# Side-chain replacements in an antibody Fv against Pontiella NPr

The target is the phosphocarrier protein NPr from Pontiella, possibly a single domain of it. The site spans a helix and the loop and strand that follow it, along with a second helix and nearby loops. The structures, like the effect of every sequence change, are inferred by computation rather than measured.

Target sequence: MYLREKEGTLDTHSQIVRINSRFGLHMRPAAEISKVASNFDAIVVFYKGVRIAHAHSVVEMLMLGAFHGDELKMTSVGSDAKEALKAIADLLADYSDDQSPQDIDSEAA

Starting Fv: VH: EVQLVESGGGLVQPGGSLRLSCAASGFTISSYMMHWVRQAPGKGLEWVASIRSDLGVIYYADSVKGRFTISADTSKNTAYLQMNSLRAEDTAVYYCARLGGSSSSGERKYYWGQGTLVTVSS VL: DIQMTQSPSSLSASVGDRVTITCRASQSVLDYVAWYQQKPGKAPKLLIYSASKLQSGVPSRFSGSRSGTDFTLTISSLQPEDFATYYCQQNFSQPLTFGQGTKVEIK

Co-folded model of the target and the binder:
Amino acid sequence: MYLREKEGTLDTHSQIVRINSRFGLHMRPAAEISKVASNFDAIVVFYKGVRIAHAHSVVEMLMLGAFHGDELKMTSVGSDAKEALKAIADLLADYSDDQSPQDIDSEAA
Amino acid sequence: EVQLVESGGGLVQPGGSLRLSCAASGFTISSYMMHWVRQAPGKGLEWVASIRSDLGVIYYADSVKGRFTISADTSKNTAYLQMNSLRAEDTAVYYCARLGGSSSSGERKYYWGQGTLVTVSS
Amino acid sequence: DIQMTQSPSSLSASVGDRVTITCRASQSVLDYVAWYQQKPGKAPKLLIYSASKLQSGVPSRFSGSRSGTDFTLTISSLQPEDFATYYCQQNFSQPLTFGQGTKVEIK
């Protein structure tokens, strides 16, 4: 990850994450990631080989072509870089494909 | 040191428009999610809109979608809230806030402006 | 959107009392909950961030904790200057959402 220093020291962090969704990095987990990533003062990028996707962009994540079981490198730069990676990694680790987000009898939803 | 100063509040008729400004100093707003949060008299805090201009990301509360527009001018380090089609229920103190980011010491700091009053009344 | 359900809506207590205010998130927000104090005519003041971490300059009588999606703000020994309204807020996912507030009145 190459970012120019703005007005201070930029923190750069990276880690490997695994896609646990049985349907890959599809619209629903991508939308959830985008909402979380945009909340942190950091720029988060996923890498799958030569493909990249910014975590704030649902479209870019969908175009990454990440399938169930794929491991992606995730990098983050900014004052919240470490917190952003932790939040997104935890989201991906806990992600569960349920039958429907709006089942009438679901209270967890 | 970080400061947020809101301006542009005032008295307006229903259906009217106002533009609020949030002048920021001590940091560059383009790198942070900037928020507008309002508080009606005697009521709680209600999030209104957010912008992350470096990412081109904007969110609105359902109650203001289609009527309010959040924007930022990075050359002036200022965020804006354009409020159109104002209603009585929009009467509130409007706060500008930065609710994220870590200091160089790793401590998280959240900043709020002083607020600007918008009164929508005939 | 993630709902933050805060209770009680108000309470009265004496100086020296232990005060507990709770928030429940409608879904997981991990530790990303902040607690604010707001006095009349003033902007909210951050007390606790990341569920349990005390903001610099905030008295140690304030503390925060998490159990699953339940979050608690505790004032161990209420002081006269603690008369205020308190809010929880999740800052895990957009849109950020607030609890309804708890007004603490000192007898």
């Amino acid at each position: 990850m190459y970012l120019r220093e703005k007005e201070g020291t930029l923190d750069t962090h990276s880690q490997i994450v695994r896609i646990n969704s049985r349907f890959g990095l599809h619209m629903r987990p991508a939308a959830e990631i985008s909402k979380v990533a945009s909340n942190f003062d950091a720029i988060v990028v996923f890498y799958k080989g030569v493909r990249i996707a910014h975590a704030h962009s649902v479209v870019e994540m969908l175009m990454l072509g990440a399938f169930h079981g794929d491991e992606l490198k995730m990098t983050s730069v900014g004052s919240d870089a470490k917190e952003a990676l932790k939040a997104i990694a935890d989201l991906l680790a806990d992600y569960s494909d349920d039958q429907s987000p709006q089942d009438i009898d679901s209270e967890a939803a | 040191e970080v400061q947020l100063v809101e301006s542009g509040g005032g008295l307006v008729q229903p259906g009217g428009s106002l533009r609020l400004s949030c002048a920021a100093s001590g940091f560059t707003i383009s790198s942070y999610m900037m928020h507008w949060v309002r508080q009606a008299p005697g009521k709680g805090l209600e999030w209104v809109a957010s912008i992350r201009s470096d990412l081109g990301v904007i969110y609105y509360a359902d109650s203001v979608k289609g009527r309010f527009t959040i924007s930022a001018d990075t050359s002036k380090n200022t965020a804006y809230l354009q409020m159109n089609s104002l209603r009585a229920e929009d009467t509130a103190v409007y706060y500008c806030a930065r609710l994220g980011g870590s200091s160089s010491s790793g401590e998280r700091k959240y900043y709020w402006g002083q607020g600007t009053l918008v009164t929508v009344s005939s | 959107d993630i709902q933050m359900t805060q209770s009680p809506s108000s309470l009265s207590a004496s100086v020296g009392d232990r005060v507990t205010i709770t928030c429940r998130a409608s879904q997981s927000v991990l530790d990303y909950v902040a607690w604010y104090q707001q006095k009349p005519g003033k902007a909210p003041k951050l007390l606790i961030y990341s569920a349990s971490k005390l903001q610099s300059g905030v008295p140690s009588r304030f503390s925060g904790s998490r159990s699953g999606t339940d979050f608690t703000l505790t004032i161990s020994s209420l002081q006269p200057e603690d008369f205020a309204t308190y809010y929880c807020q999740q800052n895990f996912s957009q849109p950020l959402t607030f609890g309804q507030g708890t007004k603490v009145e000192i007898k």

Numbering runs sequentially along each chain. Antibody residues carry VH or VL, and unprefixed residues belong to the target. Each design is made from, and compared with, the template, meaning the best design so far.

## VH S31R + G101K

VH Ser31, in CDR-H1, only grazes Asp41, while the backbone of VH Gly101, in CDR-H3, hydrogen-bonds to Asp41 and Asp80. Predicted affinity is essentially unchanged, and the template stays. In a shifted pose, the arginine forms a salt bridge with Asp41, and the lysine lies against Asn39 and Phe40 without the glycine's bonds. Gains and losses may cancel.

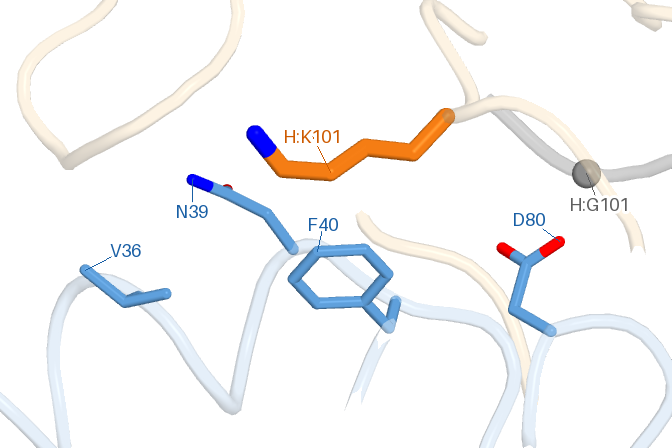
VH G101K near Asn39, Phe40 and Asp80, with the old binder laid onto the new pose, the old residue gray, the new orange and the target's blue. In every panel, a dashed line is a polar contact in that particular model; a bond that most other predictions lack is treated as absent in the text.

## VL N91Y + Q94P

In CDR-L3, VL Asn91 bonds through its backbone to Asn39. VL Gln94 also bonds to Asn39 and pairs backbone to backbone with Lys35. The design scores below the template and is dropped. No reliable pose emerges. Proline lacks a backbone NH and could disrupt the pairing, but the bulky tyrosine may equally be responsible.

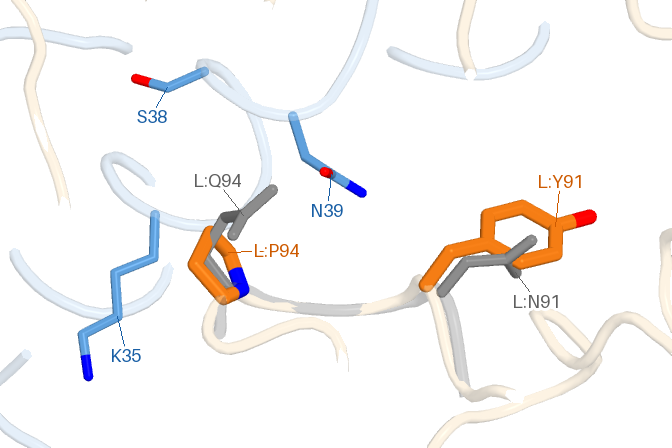
VL N91Y + Q94P near Lys35, Ser38 and Asn39.

## VH S31T

VH Ser31 sits at the rim, just brushing Asp41. With threonine, the design scores level with the template and is not kept. The new side chain is just as peripheral, so its extra methyl probably has little to act on.

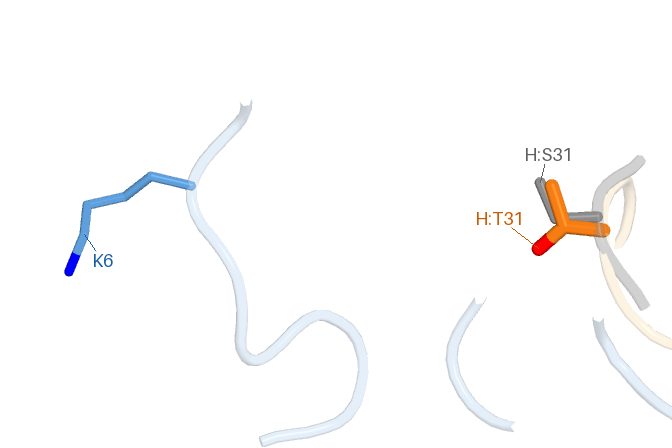
VH S31T with target Lys6.

## VH Y59T

The CDR-H2 residue VH Tyr59 hydrogen-bonds to Ser38. Its replacement is expected to leave affinity about where it is, so tyrosine stays. The shorter threonine makes no lasting target contact, which suggests that this bond is dispensable.

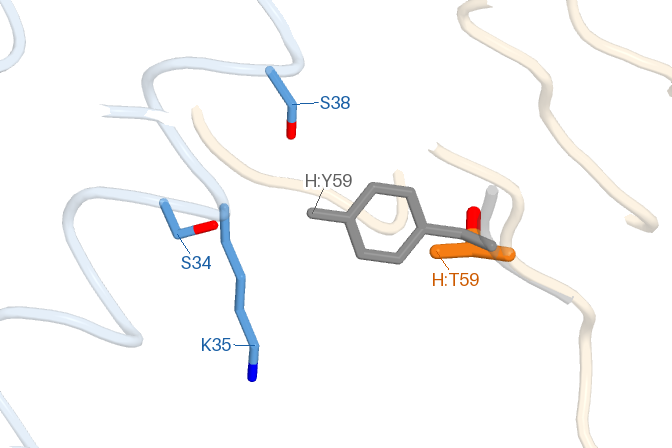
VH Y59T near Ser34, Lys35 and Ser38.

## VH R52G

VH Arg52 reaches from CDR-H2 to hydrogen-bond with the backbone of Phe40 and Ala42. Predicted affinity falls with glycine, and arginine is retained. The complex cannot be placed with confidence, plausibly because nothing remains to donate bonds to the carbonyls just beyond the helix.

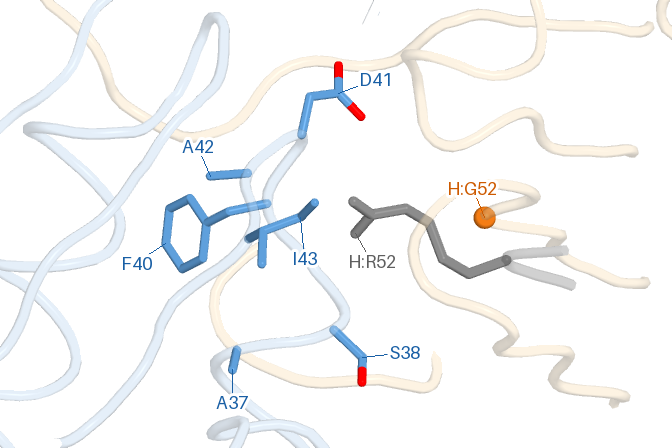
VH R52G beside the target stretch from Ala37 to Ile43.

## VH L55H + S102Y

VH Leu55, in CDR-H2, rests against His56, and VH Ser102, in CDR-H3, hydrogen-bonds to Asp80. The pair underperforms in silico and is discarded. With no dependable pose, the cause is open: histidine may pack less well than leucine, or tyrosine may be too large for the serine's place.

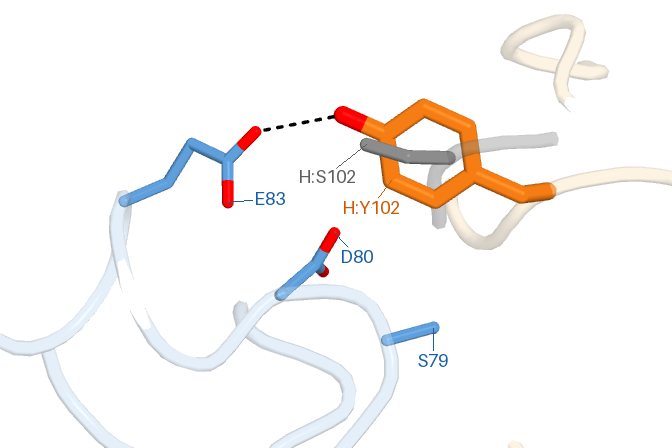
VH S102Y near Ser79, Asp80 and Glu83.

## VH R52H

Here histidine takes the place of VH Arg52 and its bonds to the Phe40 and Ala42 backbone. This design is expected to be a much weaker binder and is set aside. Its pose is also uncertain. Histidine is shorter and mostly neutral, so together with the glycine result this points to a need for arginine's reach and multiple donors.

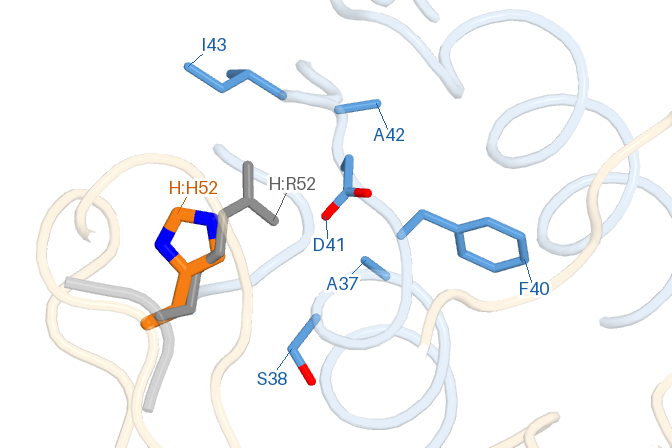
VH R52H beside Ser38, Phe40, Asp41 and Ala42.

## VL Y32V

VL Tyr32, in CDR-L1, lies against Phe40 and Ala87 and hydrogen-bonds to Glu83. Predicted affinity rises, and this design becomes the template. Valine has no consistent contact here, but the pose shifts: VH Arg52 adds a bond to the Ser38 backbone, and VL Leu30 reaches Ala87. The ring, for all its contacts, may have kept the Fv from seating well.

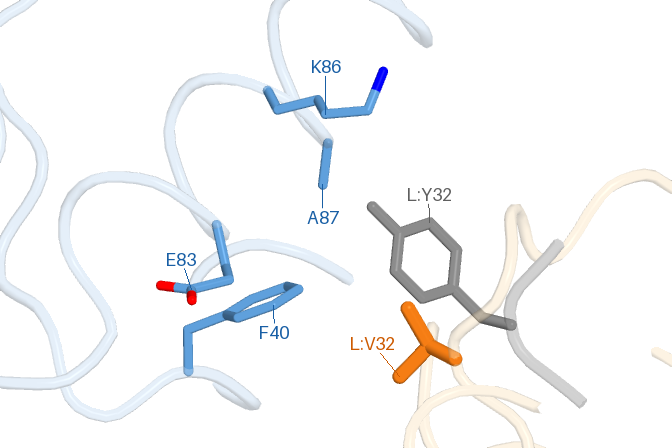
VL Y32V near Phe40, Glu83, Lys86 and Ala87.

## VH S102E

In the new template, VH Ser102 bonds through its backbone to Ser79 and Asp80, and through its hydroxyl to Asp80. Glutamate is expected to reduce affinity and is not adopted. Its carboxylate lands near Glu83, and VH Arg52 loses its bond to Ser38. Repulsion from the acidic patch is the likely cause.

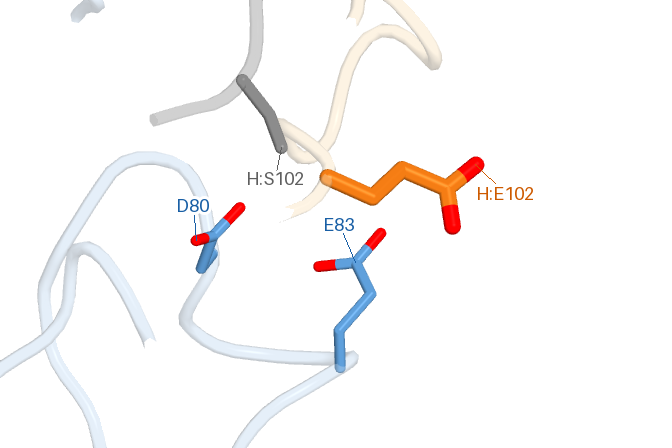
VH S102E near Asp80 and Glu83, with the old binder laid onto the new pose.

## VH Y32S + R108K

VH Tyr32, in CDR-H1, leans on Asp41, and VH Arg108, in CDR-H3, forms a salt bridge with Asp80. The design outperforms the template in silico, and both replacements carry forward. Serine now hydrogen-bonds to Asp41, while lysine bridges both Asp80 and Glu83. Each suits its acidic partners, but neither can be credited alone.

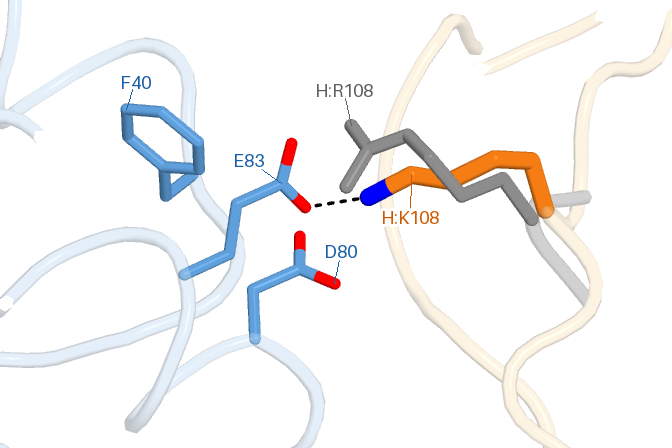
VH R108K near Phe40, Asp80 and Glu83.

## VH S32E

The newly introduced VH Ser32 hydrogen-bonds to Asp41. With glutamate there, predicted affinity falls sharply, so serine remains. Two carboxylates now sit close together, and the pose moves. The VH Arg98 salt bridge to Asp41 and the VH Val57 contact with His56 both disappear, suggesting that local repulsion unsettles the wider interface.

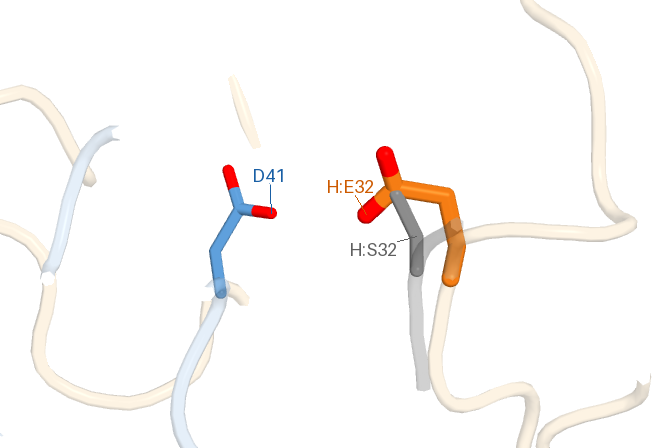
VH S32E beside Asp41.

## VL S93N

VL Ser93, in CDR-L3, is only in glancing contact with Lys35, Val36 and Asn39. The asparagine design scores far below the template and is dropped. It gains a hydrogen bond to Glu32 and packs against Lys35, but VL Gln94 loses its backbone pairing with Lys35, and VH Tyr59 and VH Val57 lose packing contacts. The new interactions may come at the expense of more valuable ones.

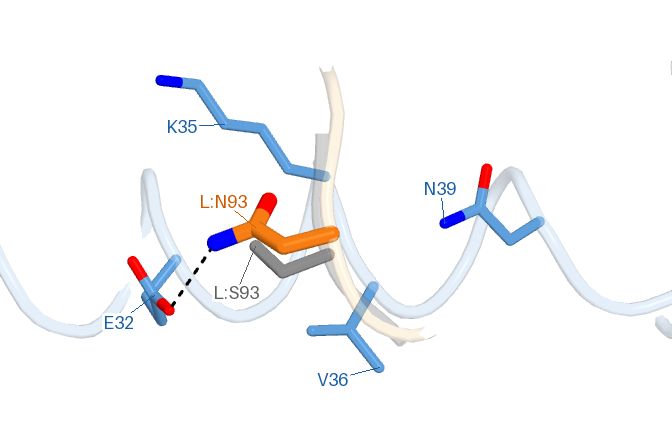
VL S93N near Glu32, Lys35, Val36 and Asn39.

## VL Q94L

VL Gln94 packs against Lys35, pairs with its backbone and hydrogen-bonds to Asn39. Leucine performs about equally in silico, leaving the template as it is. The pose shifts and several contacts are traded, including the loss of the glutamine's bond to Asn39, but the backbone pairing survives. That pairing may matter more than the side chain.

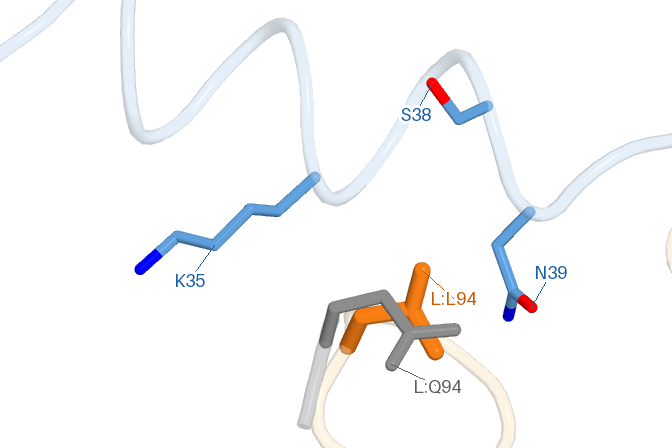
VL Q94L near Lys35, Ser38 and Asn39.

## VL L30S

VL Leu30, in CDR-L1, lies against Ala87 and Asp90 on the second helix. Serine is expected to enhance affinity, and this design takes over as the template. The serine hydrogen-bonds to Lys86 and Asp90. Nearby, VL Asp31 gains a salt bridge with Lys86 and VL Ser28 a bond to Asp94. A small hydroxyl seems to suit this charged face better than a hydrophobic side chain, perhaps letting the whole loop engage.

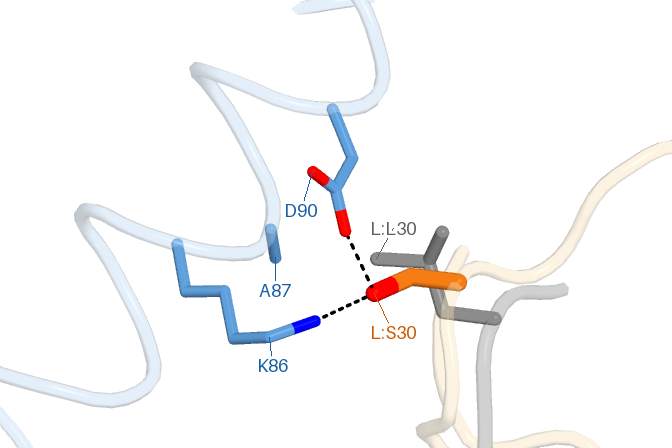
VL L30S near Lys86, Ala87 and Asp90.

## VH K108T

VH Lys108 forms salt bridges with Asp80 and Glu83. Threonine is expected to make a far weaker binder, so lysine stays. The short, neutral side chain holds no stable target contact, and VH Ser102 loses its backbone bond to Ser79. The acidic pair appears to need a long, positively charged partner.

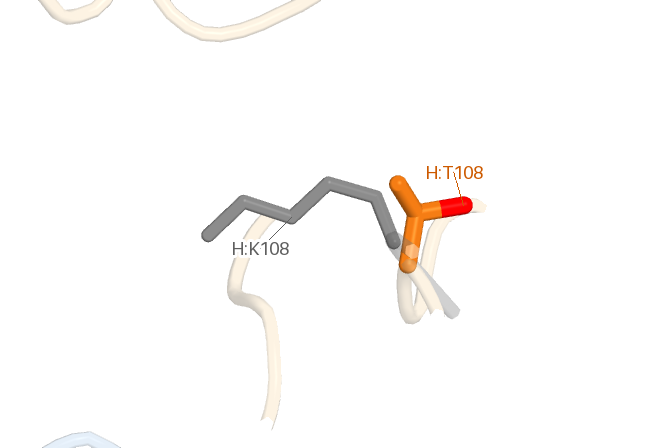
VH K108T, with the old binder laid onto the new pose and no target residue near enough to draw.

## VL S28R

VL Ser28, in CDR-L1, hydrogen-bonds to Asp94 at the edge of the site. Predicted affinity hardly moves, and the serine is kept. Arginine rests against Asp94 without forming a salt bridge, so the opposite charges apparently go unused.

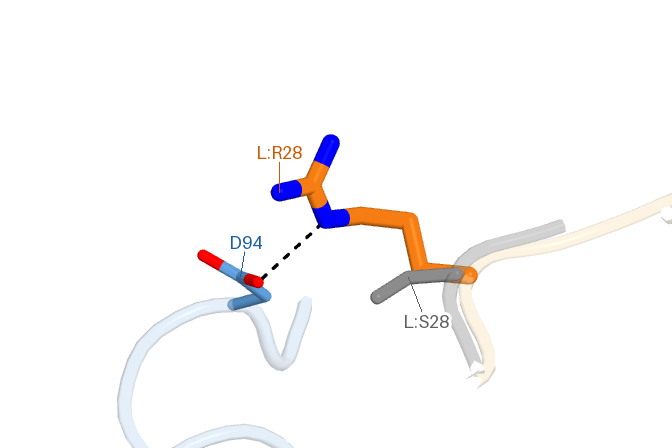
VL S28R beside Asp94.

## VH S102N

VH Ser102 now bonds to Asp80 and, through its backbone, to Ser79. Asparagine scores on a par with it and is not carried forward. The amide keeps those bonds and adds others, to the Ser79 backbone and Glu83. A neutral donor seems to fit here, though the contacts do not explain why the extra bonds bring no gain.

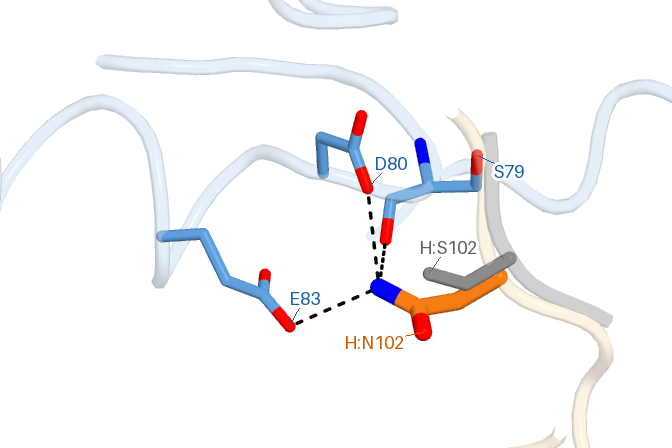
VH S102N near Ser79, Asp80 and Glu83.

## VL S93T

VL Ser93 skims Lys35, Val36 and Asn39. Threonine is expected to bind about as well, and the template stands. It touches the helix just as lightly and, unlike asparagine, leaves the neighbouring backbone pairing intact, which may be why it is tolerated.

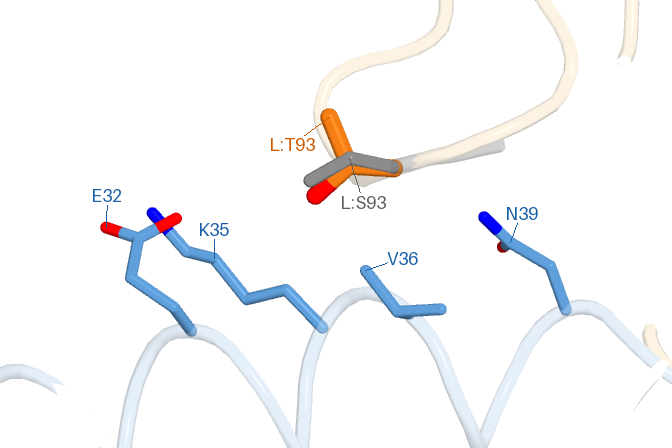
VL S93T near Glu32, Lys35, Val36 and Asn39.

## The resulting Fv

The best design combines VH Y32S + R108K with VL L30S + Y32V. It is expected to be a much stronger binder than the starting Fv, and its interface is predicted with confidence.

Its sequence: VH: EVQLVESGGGLVQPGGSLRLSCAASGFTISSSMMHWVRQAPGKGLEWVASIRSDLGVIYYADSVKGRFTISADTSKNTAYLQMNSLRAEDTAVYYCARLGGSSSSGEKKYYWGQGTLVTVSS VL: DIQMTQSPSSLSASVGDRVTITCRASQSVSDVVAWYQQKPGKAPKLLIYSASKLQSGVPSRFSGSRSGTDFTLTISSLQPEDFATYYCQQNFSQPLTFGQGTKVEIK

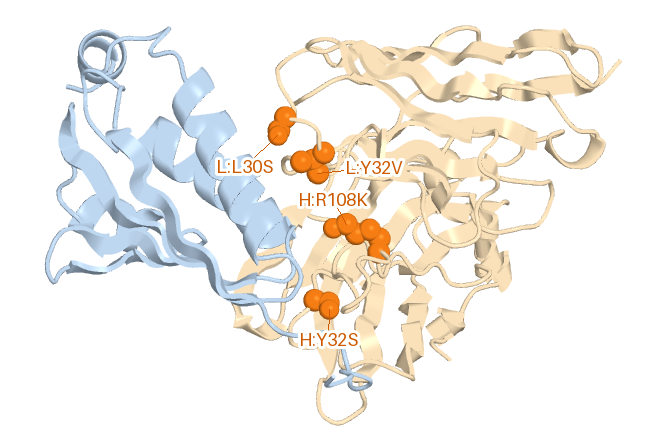
The whole complex, with the target pale blue, the binder pale orange and side chains that differ from the start as orange spheres.

## What this target wants from a binder

The predictions favor two long, basic side chains: arginine at VH 52 for the backbone of Ser38, Phe40 and Ala42, and a cation at VH 108, here lysine, for Asp80 and Glu83. Around them they favor compact, neutral donors, with serine at VH 32 for Asp41 and serine or asparagine at VH 102. VH Arg98 gives Asp41 a further partner.

On the light chain, they favor serine at VL 30 for Lys86 and Asp90, valine over tyrosine at VL 32 beside Phe40, and serine or threonine at VL 93. VL Phe92 supplies hydrophobic packing against Val36, Ala87 and Leu91, though it is never varied. The backbone pairing of VL 94 with Lys35 seems worth preserving.

The predictions disfavor acidic side chains near Asp41 or Glu83, shorter residues at VH 52 or VH 108, and asparagine at VL 93. Extra contacts alone are a poor guide: what appears to count is matching the local charge while leaving the backbone hydrogen bonds undisturbed.